# A nanobody against a Bacillaceae DUF2573 protein

A tryptophan is the landmark of this site, set among the aliphatic side chains and lysines of a helical surface. The target is a DUF2573 domain-containing protein from Bacillaceae, and the binder is a nanobody, numbered sequentially along its chain. All structures and binding outcomes here come from computational prediction, not from measurement.

Target sequence: MANEFEEKFDALLKKYTELLLGDWSEEKQAKVEKWVMYTYISKSMPALTKHWNDTYPQAKEEVINLIREIKTLNDQHREAMANKKKQ

Starting nanobody: QVQLVESGGGLVQPGGSLRLSCAASGSIFFIYSMGWYRQAPGEQRESVASMDSFFGPTYADSVKGRFTISRDNAKNTVALQMNSLKPEDTAVYYCHADVLSDDGYYDYWGQGTQVTVSS

Here is the predicted structure of the unmutated complex.
């Protein structure tokens, strides 16, 4: 029996992922969540993310790659929507 | 250390056109937005146009239809094409960007470039 709040909050994240990227998968949603959390922490506690980046440089590179992947998928989605309007 | 460098300002007659450019350089993980603000003497700095990396462009009402913002993500540059310029567009134009870097997530400003629209 799933928590009703958790189900509704997951629905928000799923819809956000779908609207942002044009489709959904569990993997894509997990990446979007990490992107949002990392970015917010970098804004609110930059010394923490700087220390984490220095401590785990390979993990930092994985976060950078994850953000770039989200951007690429978003670009593709936005281009696809723009082409549909022209047709 | 992130730096923004503007170019393309100048003097132009009413009805004329100018193209501003801004390049971001430094330790950049991702640029979340790049855009332009302007400030006339005695006025507060106001947003003119901004390009959000995920949600696209936004324009001040006073420039819609006349100004077009574009962004080249490969070169970390943004350009502002300003057409049908009016005397009230006279201001210093500042490049602005929200940047995620190794040092955190901060906004940055360029030095500004003067745009003067006068006959």
């Amino acid at each position: 029996m799933a928590n009703e709040f958790e189900e509704k909050f997951d629905a928000l994240l799923k819809k956000y992922t779908e609207l942002l990227l044009g489709d959904w998968s569990e993997e894509k949603q997990a990446k979007v969540e990490k992107w949002v959390m990392y970015t917010y922490i970098s804004k609110s506690m930059p010394a923490l993310t700087k220390h984490w980046n220095d401590t785990y440089p390979q993990a930092k590179e994985e976060v950078i790659n994850l953000i770039r992947e989200i951007k690429t998928l978003n670009d593709q989605h936005r281009e696809a929507m723009a082409n549909k309007k022209k047709q | 250390q992130v730096q923004l460098v503007e170019s393309g300002g100048g003097l132009v007659q009413p009805g004329g056109s100018l193209r501003l450019s801004c390049a971001a350089s430094g330790s950049i993980f991702f640029i979340y937005s790049m855009g332009w603000y302007r400030q006339a003497p005695g006025e507060q700095r106001e947003s003119v146009a901004s390009m959000d990396s995920f949600f696209g462009p936004t324009y001040a009402d006073s420039v819609k239809g006349r100004f077009t913002i574009s962004r080249d993500n490969a070169k970390n540059t943004v350009a502002l094409q300003m057409n049908s310029l009016k005397p009230e567009d006279t201001a210093v134009y500042y490049c602005h960007a929200d940047v995620l870097s190794d040092d955190g997530y901060y906004d940055y400003w360029g030095q500004g470039t003067q745009v003067t629209v006068s006959s």

Each variant is built from, and compared with, the best design so far, called the parent sequence. Mutations are always in the binder.

## The Trp35 patch and the Lys50 region

Can the F29L, F54R variant out-bind the parent sequence? No, it is predicted to fall far short. In the parent, CDR1's Phe29 rests on the target's Lys60 and Ile64, while CDR2's Phe54 nestles among target Trp35, Ile70, Lys71 and Asn74. The variant cannot be placed reliably. A positive charge beside Lys71 may be costly, but the two mutations cannot be separated here.

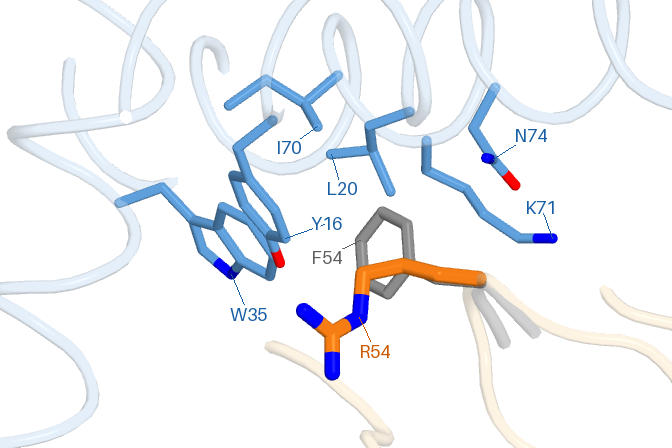
F54R, laid onto the parent's pose near Trp35, Ile70 and Lys71, with the old side chain gray, the new one orange and target residues blue. Throughout, dashed lines are the polar contacts of just the one model drawn; some don't hold up in repeat predictions, and the text doesn't count them.

Which direction does predicted binding move with L100F and D103N? Sharply downward. In CDR3, Leu100 lies against the target's Tyr38, and Asp103 forms a salt bridge with target Lys50. Phenylalanine adds bulk and asparagine removes the charge. Either could explain why the model finds no dependable binding arrangement.

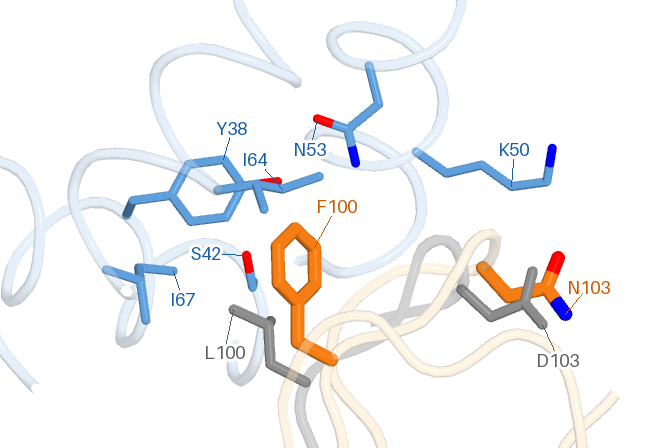
L100F and D103N, with target Tyr38, Lys50, Ile64 and Ile67.

With D103Y alone, would you expect a stronger or weaker binder? Much weaker, by prediction. Tyrosine cannot make aspartate's salt bridge to target Lys50, and the binder's position becomes uncertain. This single mutation suggests that the charge pair helps anchor CDR3.

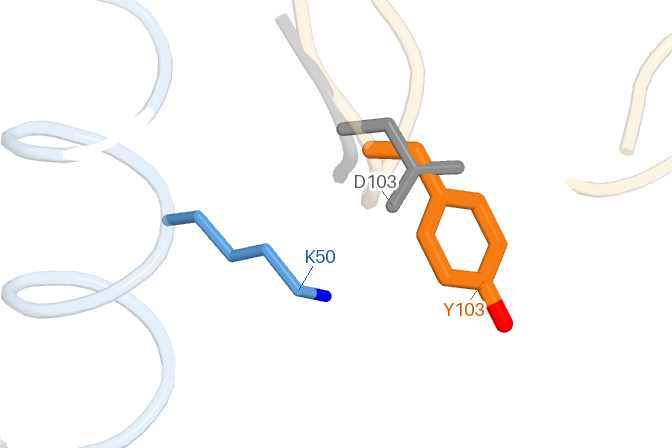
D103Y, overlaid on the parent's pose beside target Lys50.

What do F54N and L100V do to modelled binding? They impair it. Asparagine replaces the ring against target Trp35 with a small polar group, and valine has less reach than leucine toward target Tyr38. No convincing complex emerges, plausibly because both mutations remove nonpolar surface.

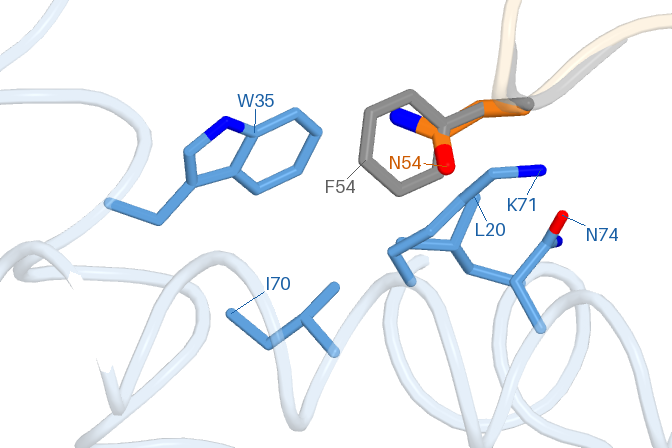
F54N, superimposed on the parent's pose among target Trp35, Ile70, Lys71 and Asn74.

## From Thr39 to Pro46 and their surroundings

Does Y106I leave the binder better or worse off? Neither; predicted binding looks about equal. CDR3's Tyr106 leans on the target's Pro46, whereas isoleucine makes no lasting contact. That contact therefore seems dispensable. The parent sequence stays as it is.

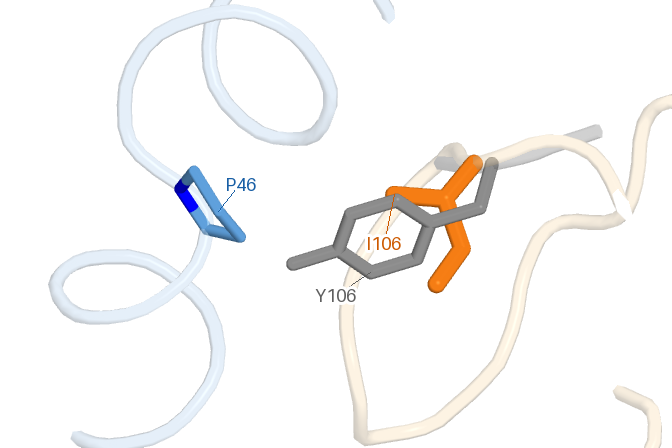
Y106I beside target Pro46.

Can the Y32D variant beat the parent sequence? No, it is predicted to bind more weakly. CDR1's Tyr32 both touches and hydrogen-bonds to the target's Trp35 and Thr39. Aspartate is shorter and charged, and in this background the model no longer settles on a pose.

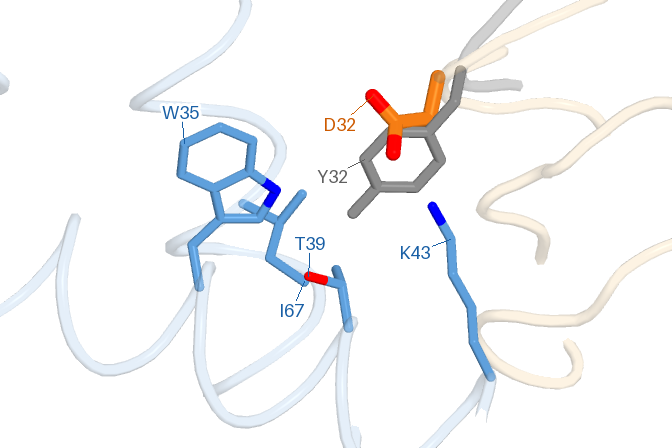
Y32D, with target Trp35, Thr39 and Lys43.

Which way does computed binding go with D102H and Y105E? Downward. CDR3's Asp102 pairs with target Lys50 and hydrogen-bonds to Asn53, though it also sits near the like-charged Asp54. The binder's Tyr105 covers target Ser42 and Lys43, with a backbone-to-backbone hydrogen bond to Ser42. The variant's placement is unreliable, and losing either the acid or the ring could be responsible.

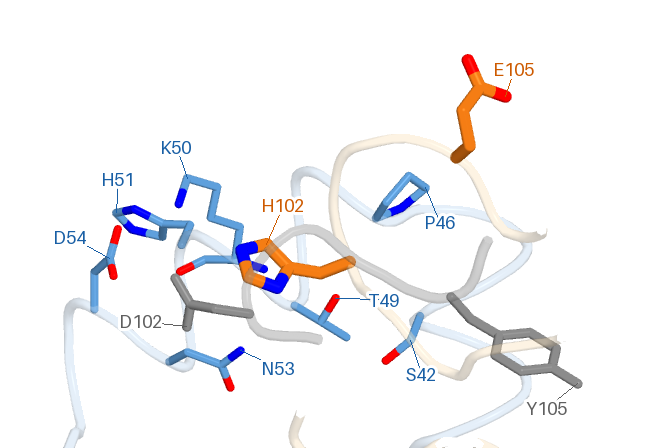
D102H and Y105E, laid onto the parent's pose near target Ser42, Lys50, Asn53 and Asp54.

## The basic residues of the site and their neighbours

Would G56W with D103Q make a stronger or weaker binder? A far weaker one, in the model. CDR2's Gly56 only grazes the target's Arg78, and tryptophan demands much more room. Glutamine at 103 is polar but cannot form the salt bridge to target Lys50. No trustworthy pose results, and the lost charge may be enough to explain that.

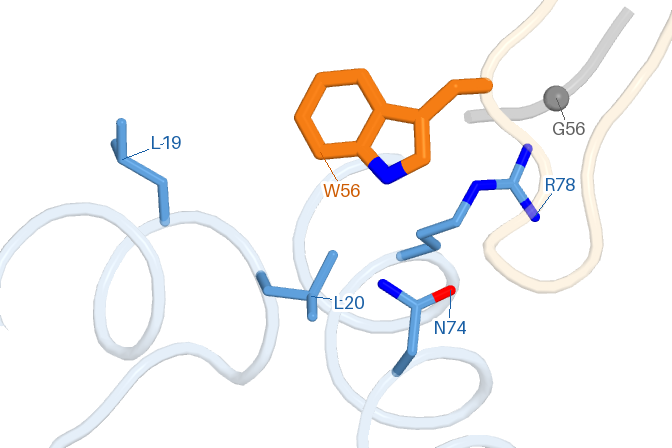
G56W, with target Leu19, Leu20, Asn74 and Arg78.

How do F29D and Y105Q affect predicted binding? They enhance it, and this variant becomes the parent sequence. Where Phe29 simply rested on target Lys60, Asp29 forms a salt bridge with it, still touches Ile64, and gains a backbone hydrogen bond to Arg68. Gln105 stays against target Ser42 and Lys43, though without the backbone bond. The binder's Asp102 also loses its salt bridge to Lys50 and hydrogen bond to Asn53. The new charge pair is a plausible source of the gain, but neither mutation is tested alone.

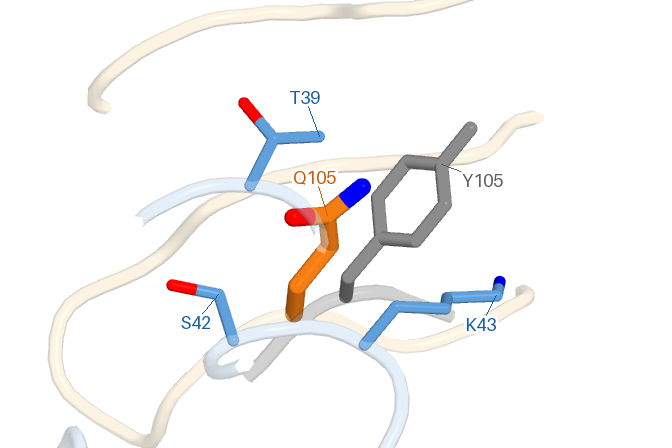
Y105Q, with target Thr39, Ser42 and Lys43.

Is predicted binding better or worse with F54R alone? Far worse. Phe54 fits against target Trp35, Ile70, Lys71 and Asn74, and with arginine there the model cannot place the binder securely. The patch appears to favor a nonpolar ring over a flexible cation, which could also be repelled by Lys71.

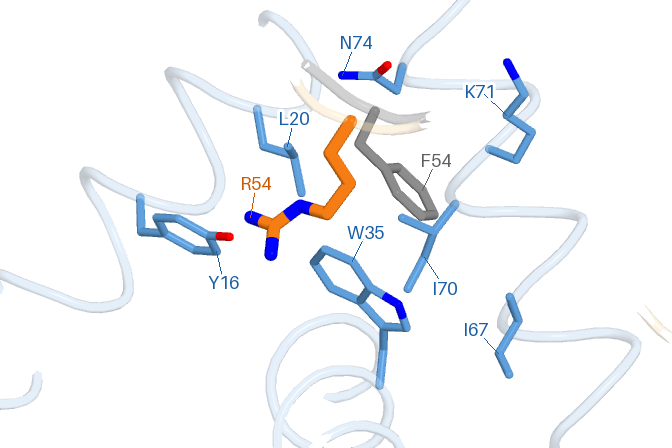
F54R, overlaid on the parent's pose among target Trp35, Ile70, Lys71 and Asn74.

Can D103W improve on the parent sequence? No, the prediction puts it far behind. Tryptophan offers a broad surface but no negative charge for target Lys50, and the pose becomes doubtful. As with tyrosine, a ring seems a poor substitute for the salt bridge.

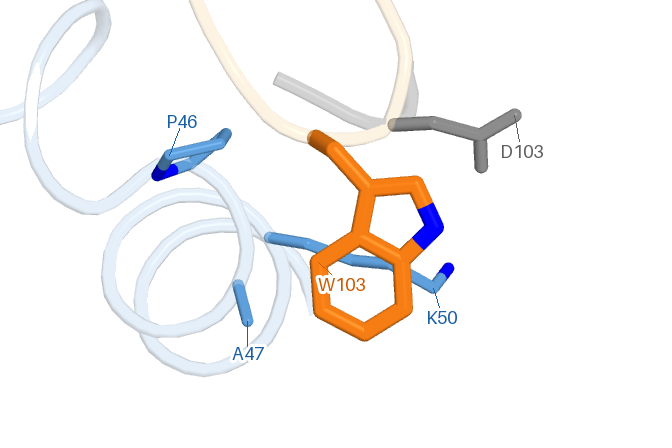
D103W, superimposed on the parent's pose near target Pro46, Ala47 and Lys50.

Where does modelled binding head with Y32Q and D98G? Steeply downward. In this parent, Tyr32 touches and hydrogen-bonds to target Thr39, and CDR3's Asp98 makes a salt bridge with target Lys43. Glycine removes that charge and may loosen the loop, while glutamine removes the ring. The variant has no well-defined placement, and the blame cannot be assigned to either mutation.

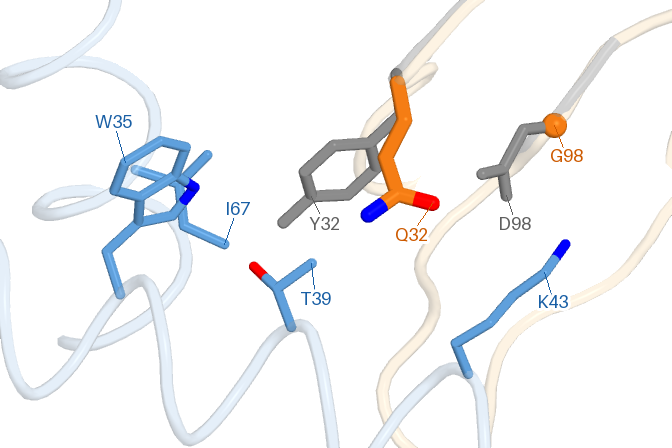
Y32Q and D98G, laid onto the parent's pose near target Trp35, Thr39 and Lys43.

## Pro46, Tyr38 and the Trp35 region

With D52N and Y106F, is the expected binder stronger or weaker? Stronger, and both mutations pass into the parent sequence. Position 52 in CDR2 has no persistent target contact as either aspartate or asparagine, and Phe106 sits against target Pro46 as tyrosine did. The binder sheds a charge and a hydroxyl, but the contacts do not explain the gain.

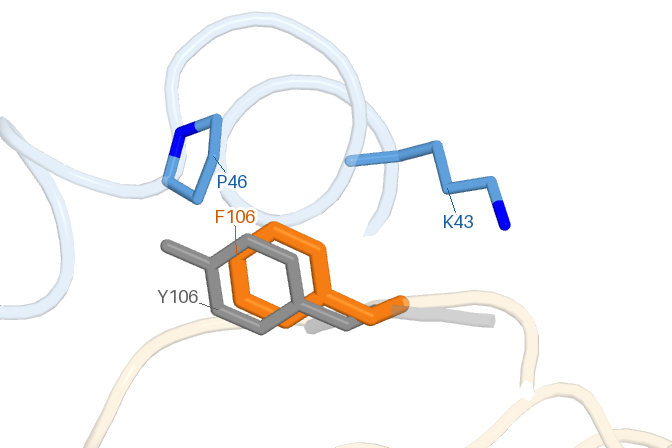
Y106F, with target Lys43 and Pro46.

What effect do L100K and S101D have on predicted binding? They impair it severely. Lysine brings a charge to the nonpolar contact between Leu100 and target Tyr38. The binder's Ser101 only brushes target Asn53, and aspartate there adds another acid beside its own Asp102 and Asp103. Either might account for the lack of a credible pose.

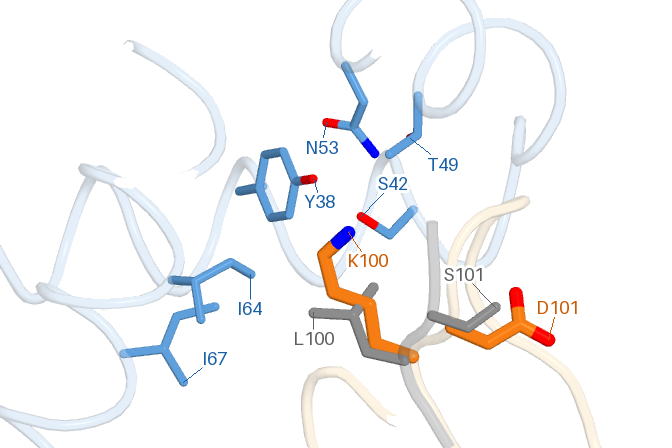
L100K and S101D, overlaid on the parent's pose near target Tyr38, Ser42 and Asn53.

Does Y32D leave the current parent binding better or worse? Better, by prediction, and the mutation is carried forward. Here Tyr32 touches and hydrogen-bonds to target Trp35 and Thr39, while Asp32 holds no regular contact at all, so the contacts offer no explanation. The same mutation hurt the starting design. Its effect evidently depends on the background, which now includes F29D, D52N, Y105Q and Y106F.

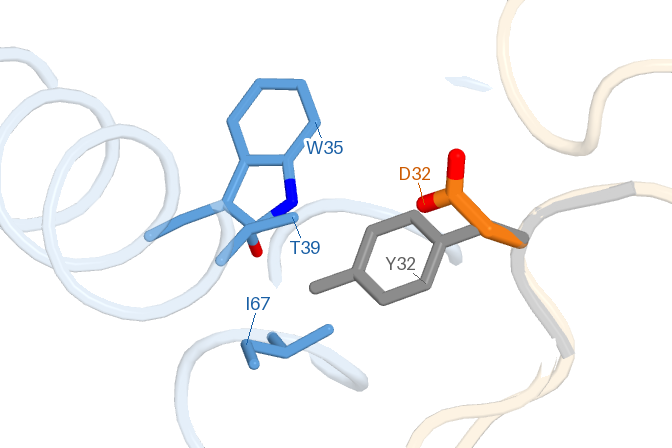
Y32D, with target Trp35, Thr39 and Ile67.

Can the F54I, L100Y variant outdo the parent sequence? No, its computed binding is far poorer. Isoleucine keeps position 54 nonpolar but lacks the flat ring that meets target Trp35, and tyrosine is bulkier than the leucine against target Tyr38. The pose is unresolved. Shape may matter at either position, though this pairing cannot show which.

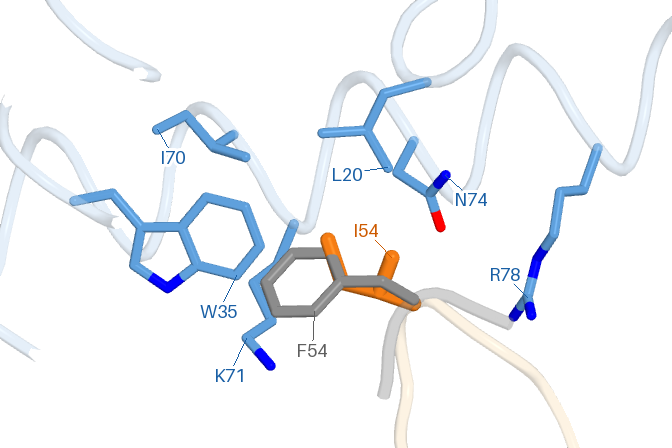
F54I, with target Trp35, Ile70, Lys71 and Asn74.

Which direction does predicted binding take with L100Y and D103N? Far downward. Tyr100 keeps the contact with target Tyr38, reaches Ile67 and Thr39, and hydrogen-bonds to the latter. The binder's Phe55 gains contact with target Trp35, and Phe106 with Ser42 and Lys43. However, Asn103 only skims target Lys50, and backbone hydrogen bonds from the binder's Asp102 to Asn53 and Gln105 to Ser42, both present in this parent, disappear. The added packing apparently cannot make up for the lost salt bridge and hydrogen bonds.

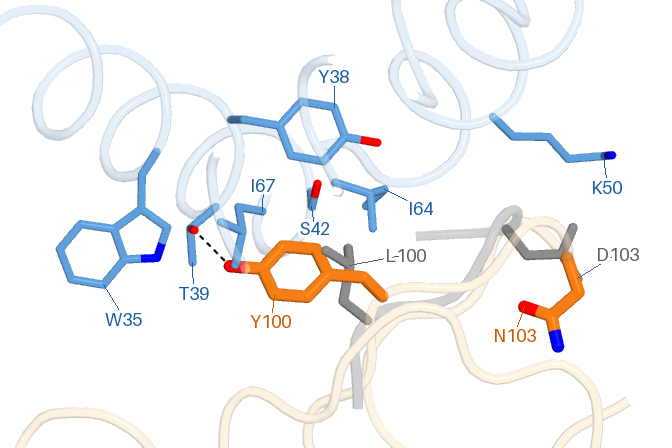
L100Y and D103N, with target Tyr38, Thr39, Lys50 and Ile67.

## The whole interface

The best design carries F29D, Y32D, D52N, Y105Q and Y106F. It has a confidently modelled interface and is predicted to bind far better than the starting nanobody.

Final nanobody: QVQLVESGGGLVQPGGSLRLSCAASGSIDFIDSMGWYRQAPGEQRESVASMNSFFGPTYADSVKGRFTISRDNAKNTVALQMNSLKPEDTAVYYCHADVLSDDGQFDYWGQGTQVTVSS

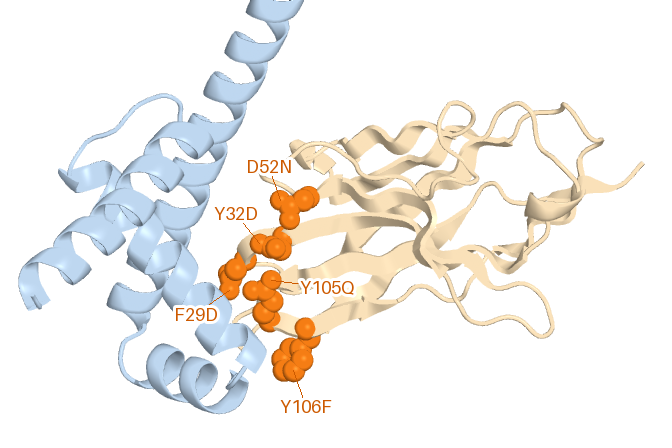
The final complex, with the target pale blue, the binder pale orange and the side chains that differ from the start as orange spheres.

The predictions favor a nonpolar core of contacts accompanied by acids facing the target's lysines. The clearest requirements, each backed by single mutations, are at binder positions 54 and 103: a phenylalanine for the patch of target Trp35, Ile70, Lys71 and Asn74, and an aspartate for Lys50. Every variant that replaces either is predicted to be weaker.

Other binder acids complete the pattern. Asp29 and Asp102 pair with target Lys60, and Asp98 and Asp107 with Lys43. Leu100 against Tyr38 is worth keeping, although it is never mutated alone. The binder's Phe30 on Ile67 and Lys71, Ser53 on Lys71, and Phe55 on Leu20 also contribute contacts but are untested. Positions 105 and 106 can do without tyrosine, and the preference at 32 depends on the rest of the sequence.

The modelling argues against a positive charge in the Trp35 patch, against neutralizing position 103, and against trading its salt bridge for extra packing.